Replacements in a nanobody against a Pseudomonas DUF2845 protein

The target was a DUF2845 domain-containing protein from Pseudomonas.

Target sequence: MTTSFTLRVLLGVGLLSLTCAAQASSLRCGSQLISVGDRAFEVQQKCGVPVSQDVIGSKETFNSTYRRSEEVRVEEWIYGPDHGMYQYLRFEGGRLVRIDSQRQR

Starting nanobody, numbered sequentially along the chain: QVQLQESGGGLVQAGGSLRLSCAASGSVSRILGIGWYRQAPGKQRELLASITNNGYALYADSVKDRFTISRDNAKNTVYLQINSLKPEDTAVYYCNSMGRLYSGSAKQYWGQGTQVTVSS

Computed backbone of the complex, before any changes:
């Protein structure tokens, strides 16, 4: 009895272990395309209001125009799921810097 | 499920103001942001403003001096105050949100729209 339960538990754990994530430089929203570097306003214009939109922190960055460091807002936006896949969009200072496509985190 | 209902549109003279309302029904935990769009005849629908559940607002440059978005969580309602109206602001105004279905898929929800007409 105990050996049979142990084997079933081990097999079940093996089936749950992998979540794949992919980074992309662009994302299609219907007939429109957003890309890394786009402004946050442009992303919402093309993709609509995200399912989730949170400020997750801040980041120090160098502003070459004023030759000084600035603190910029970091946001995460979530779109989806679509067929089990979520799109996690990271914005730094109002610019899209990363697109991660993955199943729920 | 989410349902959105706009109100507050109408006919107004140039320089006037209107307060548009978008009432959302359904699970609040599945709606984190609501946006306002408009569409004039023959033009593409354009984003005007959006607001998150915690009150972060985003505005189009063309309207940020005249339009103000706000949220009343107790009434589950989002407002768009539109001031100093111009004939060019004549359009159907829509609210939009994305919500998660019980199947796990995301779906956009749009209101029916409310007409704003600005006479010169």
């Amino acid at each position: 009895m105990t050996t049979s339960f142990t084997l079933r538990v081990l097999l079940g754990v093996g089936l749950l272990s992998l979540t794949c994530a992919a980074q992309a430089s662009s994302l299609r929203c219907g007939s429109q395309l957003i890309s890394v570097g786009d402004r946050a306003f442009e992303v919402q214009q093309k993709c609509g209001v995200p399912v989730s939109q949170d400020v997750i922190g801040s980041k120090e960055t160098f502003n070459s125009t004023y030759r000084r460091s600035e603190e910029v807002r970091v946001e995460e936006w979530i779109y989806g799921p679509d067929h089990g896949m979520y799109q996690y969009l990271r914005f730094e200072g109002g610019r899209l810097v990363r697109i991660d496509s993955q199943r729920q985190r | 499920q989410v349902q959105l209902q706009e109100s507050g549109g109408g006919l107004v003279q140039a320089g006037g103001s209107l307060r548009l309302s978008c009432a959302a029904s359904g699970s609040v935990s599945r709606i984190l942001g609501i946006g306002w769009y408009r569409q004039a005849p023959g033009k593409q629908r354009e984003l005007l403003a959006s607001i998150t559940n915690n009150g972060y607002a985003l505005y189009a440059d063309s309207v940020k001096d005249r339009f103000t978005i706000s949220r009343d969580n107790a009434k589950n309602t989002v407002y768009l105050q539109i001031n100093s109206l111009k004939p060019e602001d004549t359009a159907v105004y829509y609210c939009n949100s994305m919500g998660r279905l019980y199947s796990g898929s995301a779906k956009q929800y749009w209101g029916q729209g409310t007409q704003v007409t600005v006479s010169s």

All structures were modelled, and each verdict on binding came from computation rather than measurement.

Round 1 applied L32Y/S105E to the starting binder. Its Leu32, in CDR1, rested against the target's Val51, while Ser105, in CDR3, only grazed target Pro81. The pair scored above the start and became the current lead. Tyr32 kept the Val51 contact. Glu105 lay against the target loop at Asp82 and His83 and hydrogen-bonded to the backbone of Asp82, His83 and Gly84. A carboxylate is a good acceptor for backbone NH groups, which may have outweighed repulsion from Asp82, although the two replacements were not tested separately.

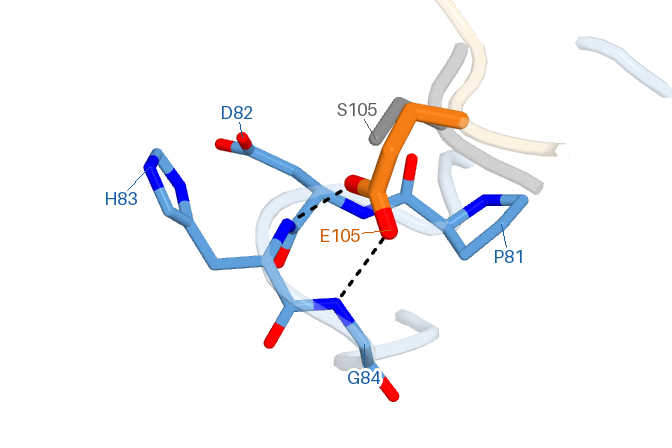
S105E beside target Pro81, Asp82, His83 and Gly84, with the old side chain gray, the new one orange and the target blue. The close-ups each come from a single predicted structure, whose polar contacts are dashed; the description keeps to bonds found in a majority of the models.

Round 2 tried G33D/R100N. The binder's Gly33 (CDR1) had brushed target Val49, and its Arg100 (CDR3) had lightly touched target Pro81 and Tyr86. The predicted effect was strongly negative, and the variant could not be placed reliably on the target. Such faint contacts explain little, but a charge beside a hydrophobic valine may have been costly.

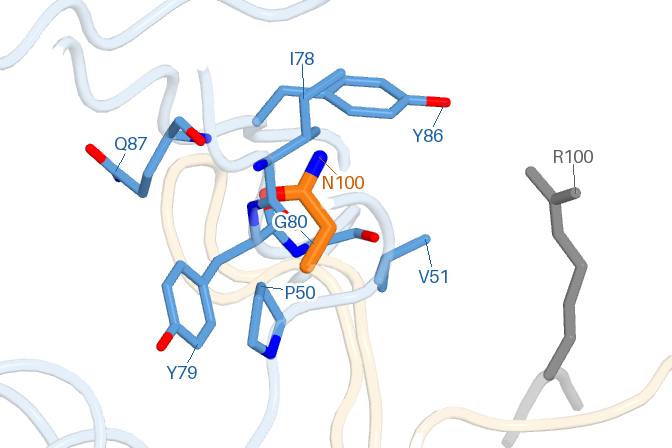
R100N laid onto the earlier pose, near target Tyr79, Gly80 and Tyr86.

In round 3 the replacements were G35T/Y56D. Binder Gly35, in CDR1, just reached target Val49, and Tyr56, in CDR2, hydrogen-bonded to target Arg73. This design scored far below the current lead, with no dependable model of the complex. Threonine may have crowded a spot where glycine needed no room, or aspartate may have been repelled by the target's nearby Glu75.

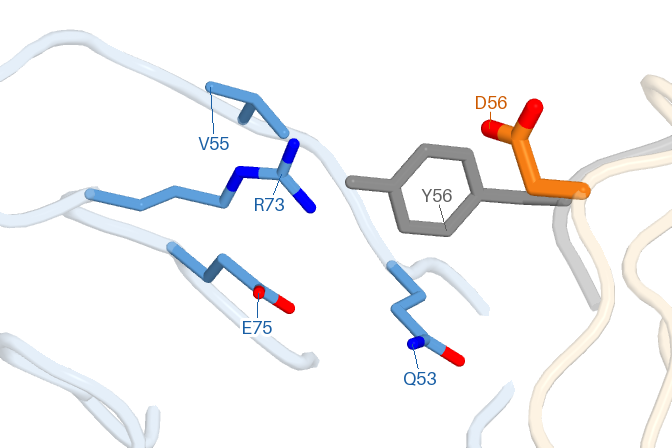
Y56D superimposed on the earlier pose, with target Gln53, Val55, Arg73 and Glu75.

Round 4 made S50T/Y59F, both in CDR2. The binder's Ser50 hydrogen-bonded to target Gln44, and Tyr59 had only marginal contact with target Phe41. The score was about level, and the current lead stayed. Thr50 kept the hydrogen bond, as its hydroxyl allowed, and Phe59 remained peripheral. The pose did shift: binder Tyr32 moved from target Val51 to Val49, and Met98 gained packing on target Gln44 and Val49, while Leu47 lost its packing on target Gln44 and Thr52 on target Gln53. These gains and losses apparently cancelled.

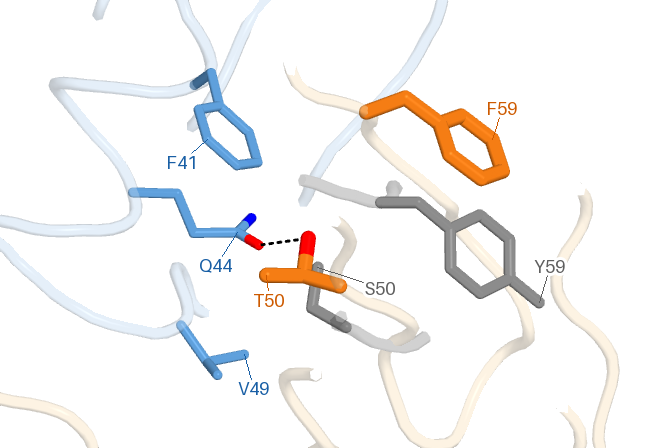
S50T/Y59F with target Phe41, Gln44 and Val49.

Round 5 introduced Y32V/E105L, replacing the binder ring that lay on target Val51 and the glutamate that held the target backbone from Asp82 to Gly84. The result was far inferior by the score, and its binding position was uncertain. Leucine's side chain cannot accept hydrogen bonds and valine has less reach than tyrosine, so both contacts may have suffered.

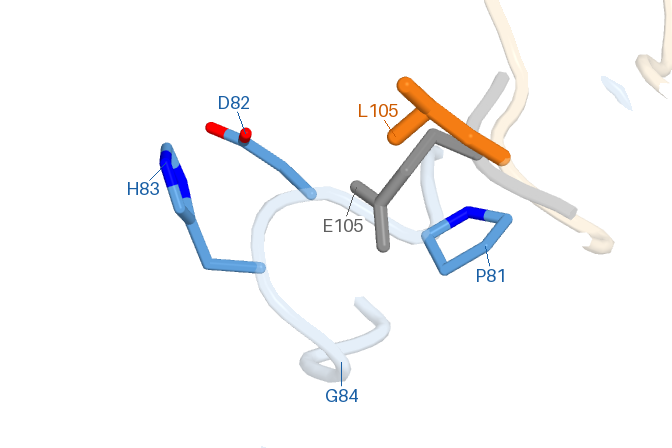
E105L next to target Pro81, Asp82, His83 and Gly84.

Round 6 combined M98V/E105N in CDR3. Binder Met98 skimmed target Val49, Pro50 and Val51, and Glu105 bonded to the backbone of the target's Asp82 loop. The variant scored far below the current lead and yielded no trustworthy pose. Asparagine is polar but shorter than glutamate and uncharged, so it probably held the loop less well. Valine may also have been too short for the hydrophobic patch.

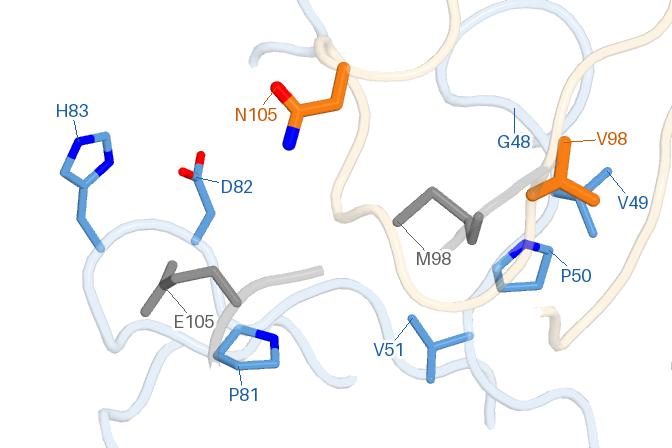
M98V/E105N overlaid on the earlier pose, with target Val49 to Val51 and Pro81 to His83.

Round 7 tested L58V/N96R. The binder's Leu58 (CDR2) leaned on target Gln44, and Asn96 (CDR3) made glancing contact with target Gly48 and Val49. The predicted effect was negative, and the arrangement of the complex was left in doubt. Shortening residue 58 plausibly removed packing, while a long, charged arginine may have fitted poorly near Val49.

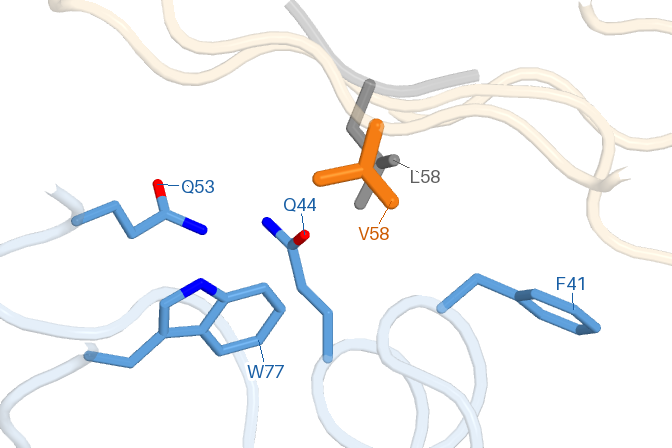
L58V among target Phe41, Gln44, Gln53 and Trp77.

With Y32W/E105T, round 8 again changed the binder's contacts with target Val51 and the Asp82 loop. It was inferior by the score, and no convincing pose emerged. Threonine can form hydrogen bonds but probably lacked the reach of glutamate. Whether the larger tryptophan ring helped or hurt could not be separated from that.

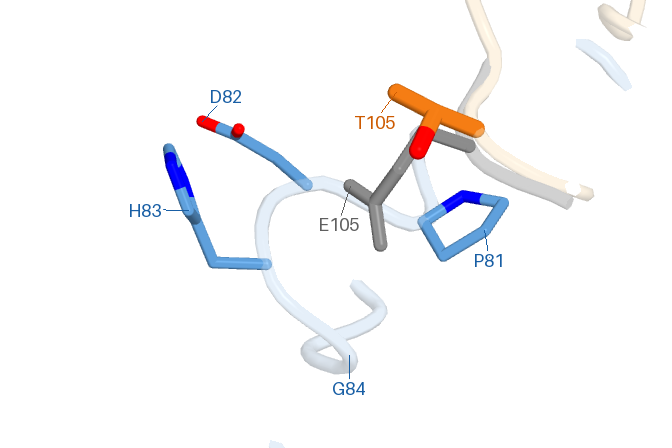
E105T facing target Pro81, Asp82, His83 and Gly84.

Round 9 brought in G33S/T52R. Binder Gly33 sat at the edge of target Val49, and Thr52, in CDR2, nestled against target Gln53. The design scored far below the current lead, without a reliable placement. Arginine may have been too bulky for the threonine's space, and even serine could have disturbed a backbone shape that relied on glycine.

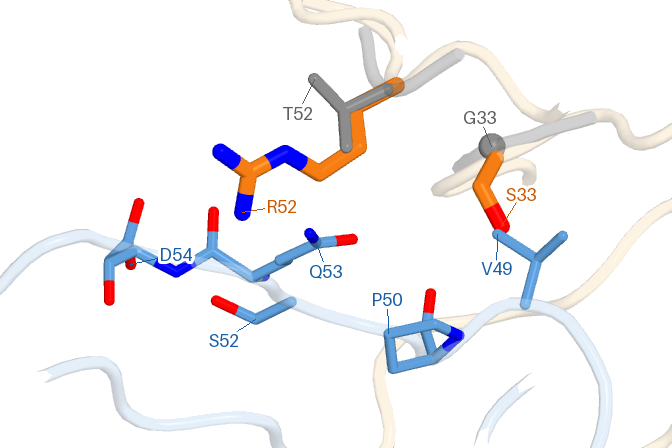
G33S/T52R laid onto the earlier pose, near target Val49, Pro50, Gln53 and Asp54.

Round 10 paired G35D/L58N, at the binder glycine bordering target Val49 and the leucine resting on target Gln44. The predicted effect was strongly negative, and the model did not settle on a clear complex. Aspartate may have buried a charge in a tight space, while asparagine gave up leucine's hydrophobic surface.

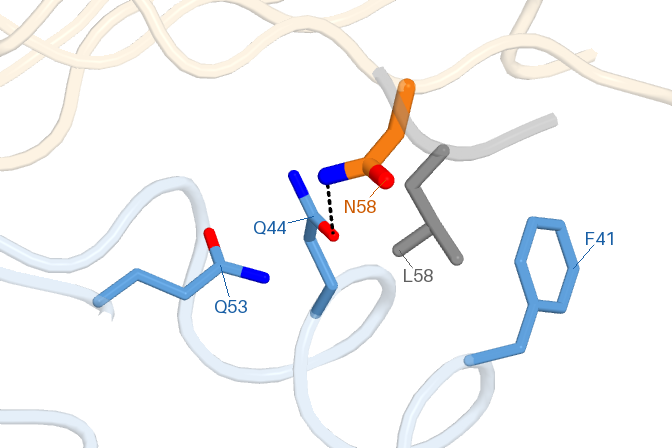
L58N with target Phe41, Gln44 and Gln53.

In round 11, G33Y/S50N replaced the binder's Gly33, faintly touching target Val49, and Ser50, the hydrogen-bond partner of target Gln44. The variant was far inferior by the score and could not be positioned with confidence. Position 33 had now failed with charged, small and aromatic side chains, suggesting a need for glycine, though always alongside another replacement. Asparagine might also have missed the Gln44 bond.

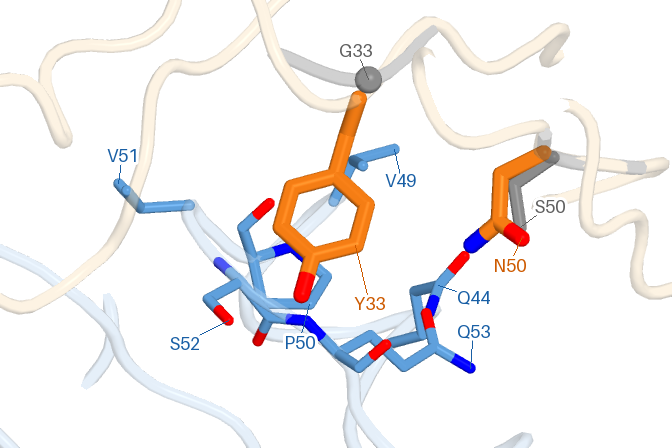
G33Y/S50N superimposed on the earlier pose, with target Gln44 and Val49 to Gln53.

Round 12 applied G35L/Y56E to the binder glycine beside target Val49 and the tyrosine bonded to target Arg73. It scored far below the current lead, and its pose was unreliable. Hydrophobic leucine had fared no better at 35 than threonine or aspartate, which pointed to size as the likely problem. An acid at 56 could in principle pair with Arg73, but would also lie near target Glu75.

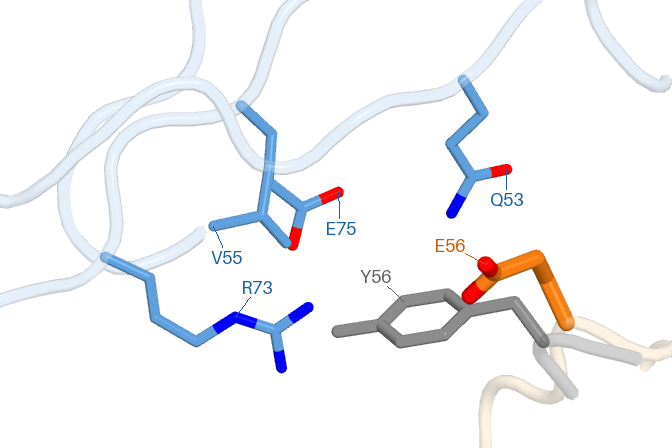
Y56E near target Gln53, Val55, Arg73 and Glu75.

Round 13 made N96D/E105D. Binder Asn96 lay just within reach of target Gly48 and Val49, while Glu105 gripped the backbone of the Asp82 loop. The predicted effect was negative, with no firm prediction of how the chains met. Aspartate kept the charge at 105 but was one carbon shorter, hinting that length mattered too. The added charge at 96 could equally have been responsible.

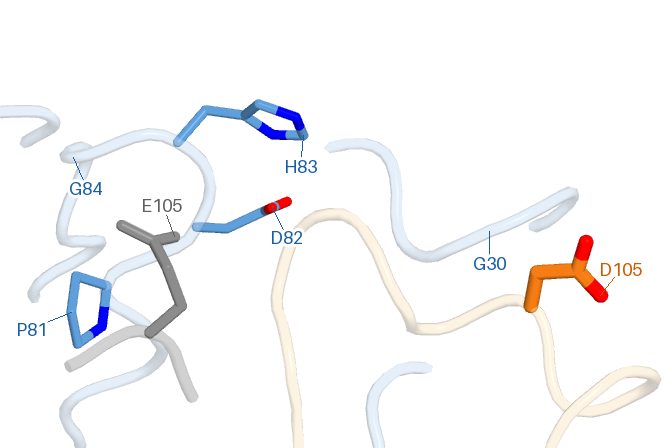
E105D overlaid on the earlier pose, with target Gly30 and Pro81 to Gly84.

Round 14 tried L58M/G99V. The binder's Leu58 lay against target Gln44, and Gly99, in CDR3, had no persistent target contact. This pair was superior by the score and became the current lead. Met58 now packed against target Ala40, Phe41 and Trp77, while Val99 still made no lasting contact. Methionine's long, flexible side chain suits aromatic surfaces, making it the likelier contributor, though valine might have helped by stiffening CDR3.

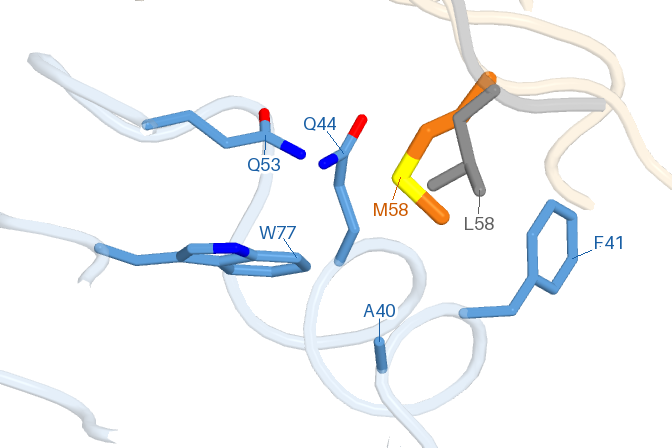
L58M among target Ala40, Phe41, Gln44, Gln53 and Trp77.

Round 15 introduced E105M/K107M in CDR3. In the current lead, binder Glu105 lay against target Asp82 and hydrogen-bonded to the His83 backbone, whereas Lys107 had no consistent partner on the target. The variant scored far below that design. Met105 only brushed target Pro81, Met107 found no steady contact, and binder Ala106 lost its packing on target Gly80. Length without a carboxylate seemed insufficient to hold this loop, even though the repulsion from Asp82 was gone.

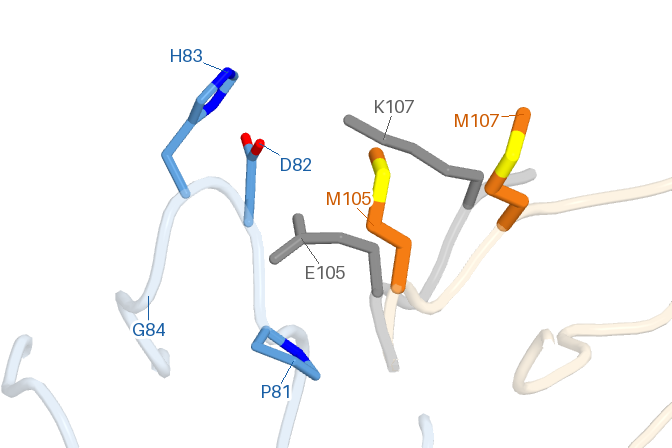
E105M/K107M beside target Pro81, Asp82, His83 and Gly84.

Round 16 tested I34T/I51T. Both binder isoleucines, Ile34 in CDR1 and Ile51 in CDR2, had only slight contact with target Val49. The predicted effect was positive, and the variant became the current lead. Each threonine touched Val49 just as lightly, so the contacts did not explain the gain. These positions usually face a nanobody's core, and a subtle adjustment of the loops was one possibility.

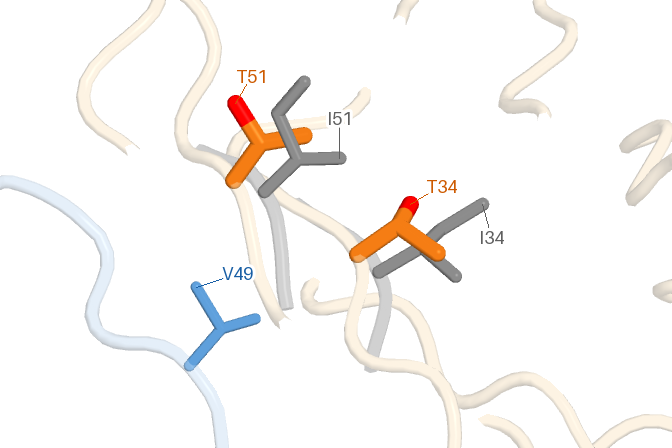
I34T/I51T with target Val49.

Round 17 made Y32F/Y56S. Binder Tyr32 rested on target Val51, and Tyr56 now lay against target Gln53 and hydrogen-bonded to Glu75. The score was essentially unchanged, so the current lead was kept. Phe32 preserved the Val51 contact, suggesting that the hydroxyl was dispensable. Ser56 had no stable contact, binder Tyr37 gained packing on target Gln45, and Glu105 lost its packing on target Asp82. Since losing Tyr56 was tolerated here, the poor results of rounds 3 and 12 more likely came from the acids or from replacing Gly35.

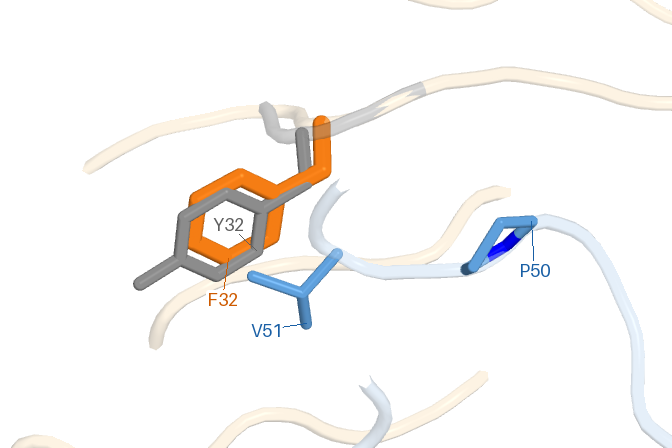
Y32F next to target Pro50 and Val51.

The best design was that of round 16, carrying L32Y/I34T/I51T/L58M/G99V/S105E. It scored far above the start, and its interface was predicted with confidence.

Final nanobody: QVQLQESGGGLVQAGGSLRLSCAASGSVSRIYGTGWYRQAPGKQRELLASTTNNGYAMYADSVKDRFTISRDNAKNTVYLQINSLKPEDTAVYYCNSMVRLYSGEAKQYWGQGTQVTVSS

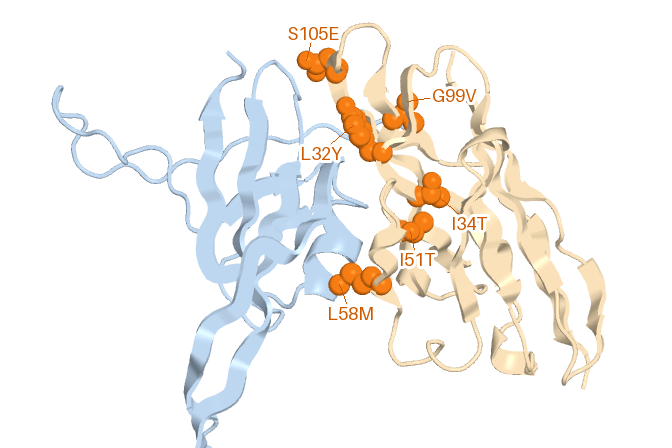
The whole final complex, with the target pale blue, the binder pale orange and side chains that differ from the start as orange spheres.

The predictions favored a binder that engaged three parts of this target. At the helix, binder Leu47 and Ala60 covered target Phe41, Leu47 also met Gln44 and Gln45, a small hydroxyl side chain at 50 bonded to Gln44, and methionine at 58 reached Ala40, Phe41 and Trp77. Across the hydrophobic middle, tyrosine or phenylalanine at binder position 32 covered target Val51, and Met98 lay on target Val49 and Tyr79. At the target's Gly80 to Gly84 loop, glutamate at binder position 105 offered both reach and a backbone-binding carboxylate, with Ala106 alongside bonding to the Pro81 backbone. Threonines at 34 and 51 were favored together, for reasons that remained unclear.

The predictions disfavored any side chain tried at binder Gly33 or Gly35, shorter or nonpolar residues at 105, valine or asparagine at 58, acids at 56, charges at 96 and arginine at 52. Because every replacement came with a partner, these were patterns rather than isolated effects, with the most consistent support for keeping both glycines and Glu105.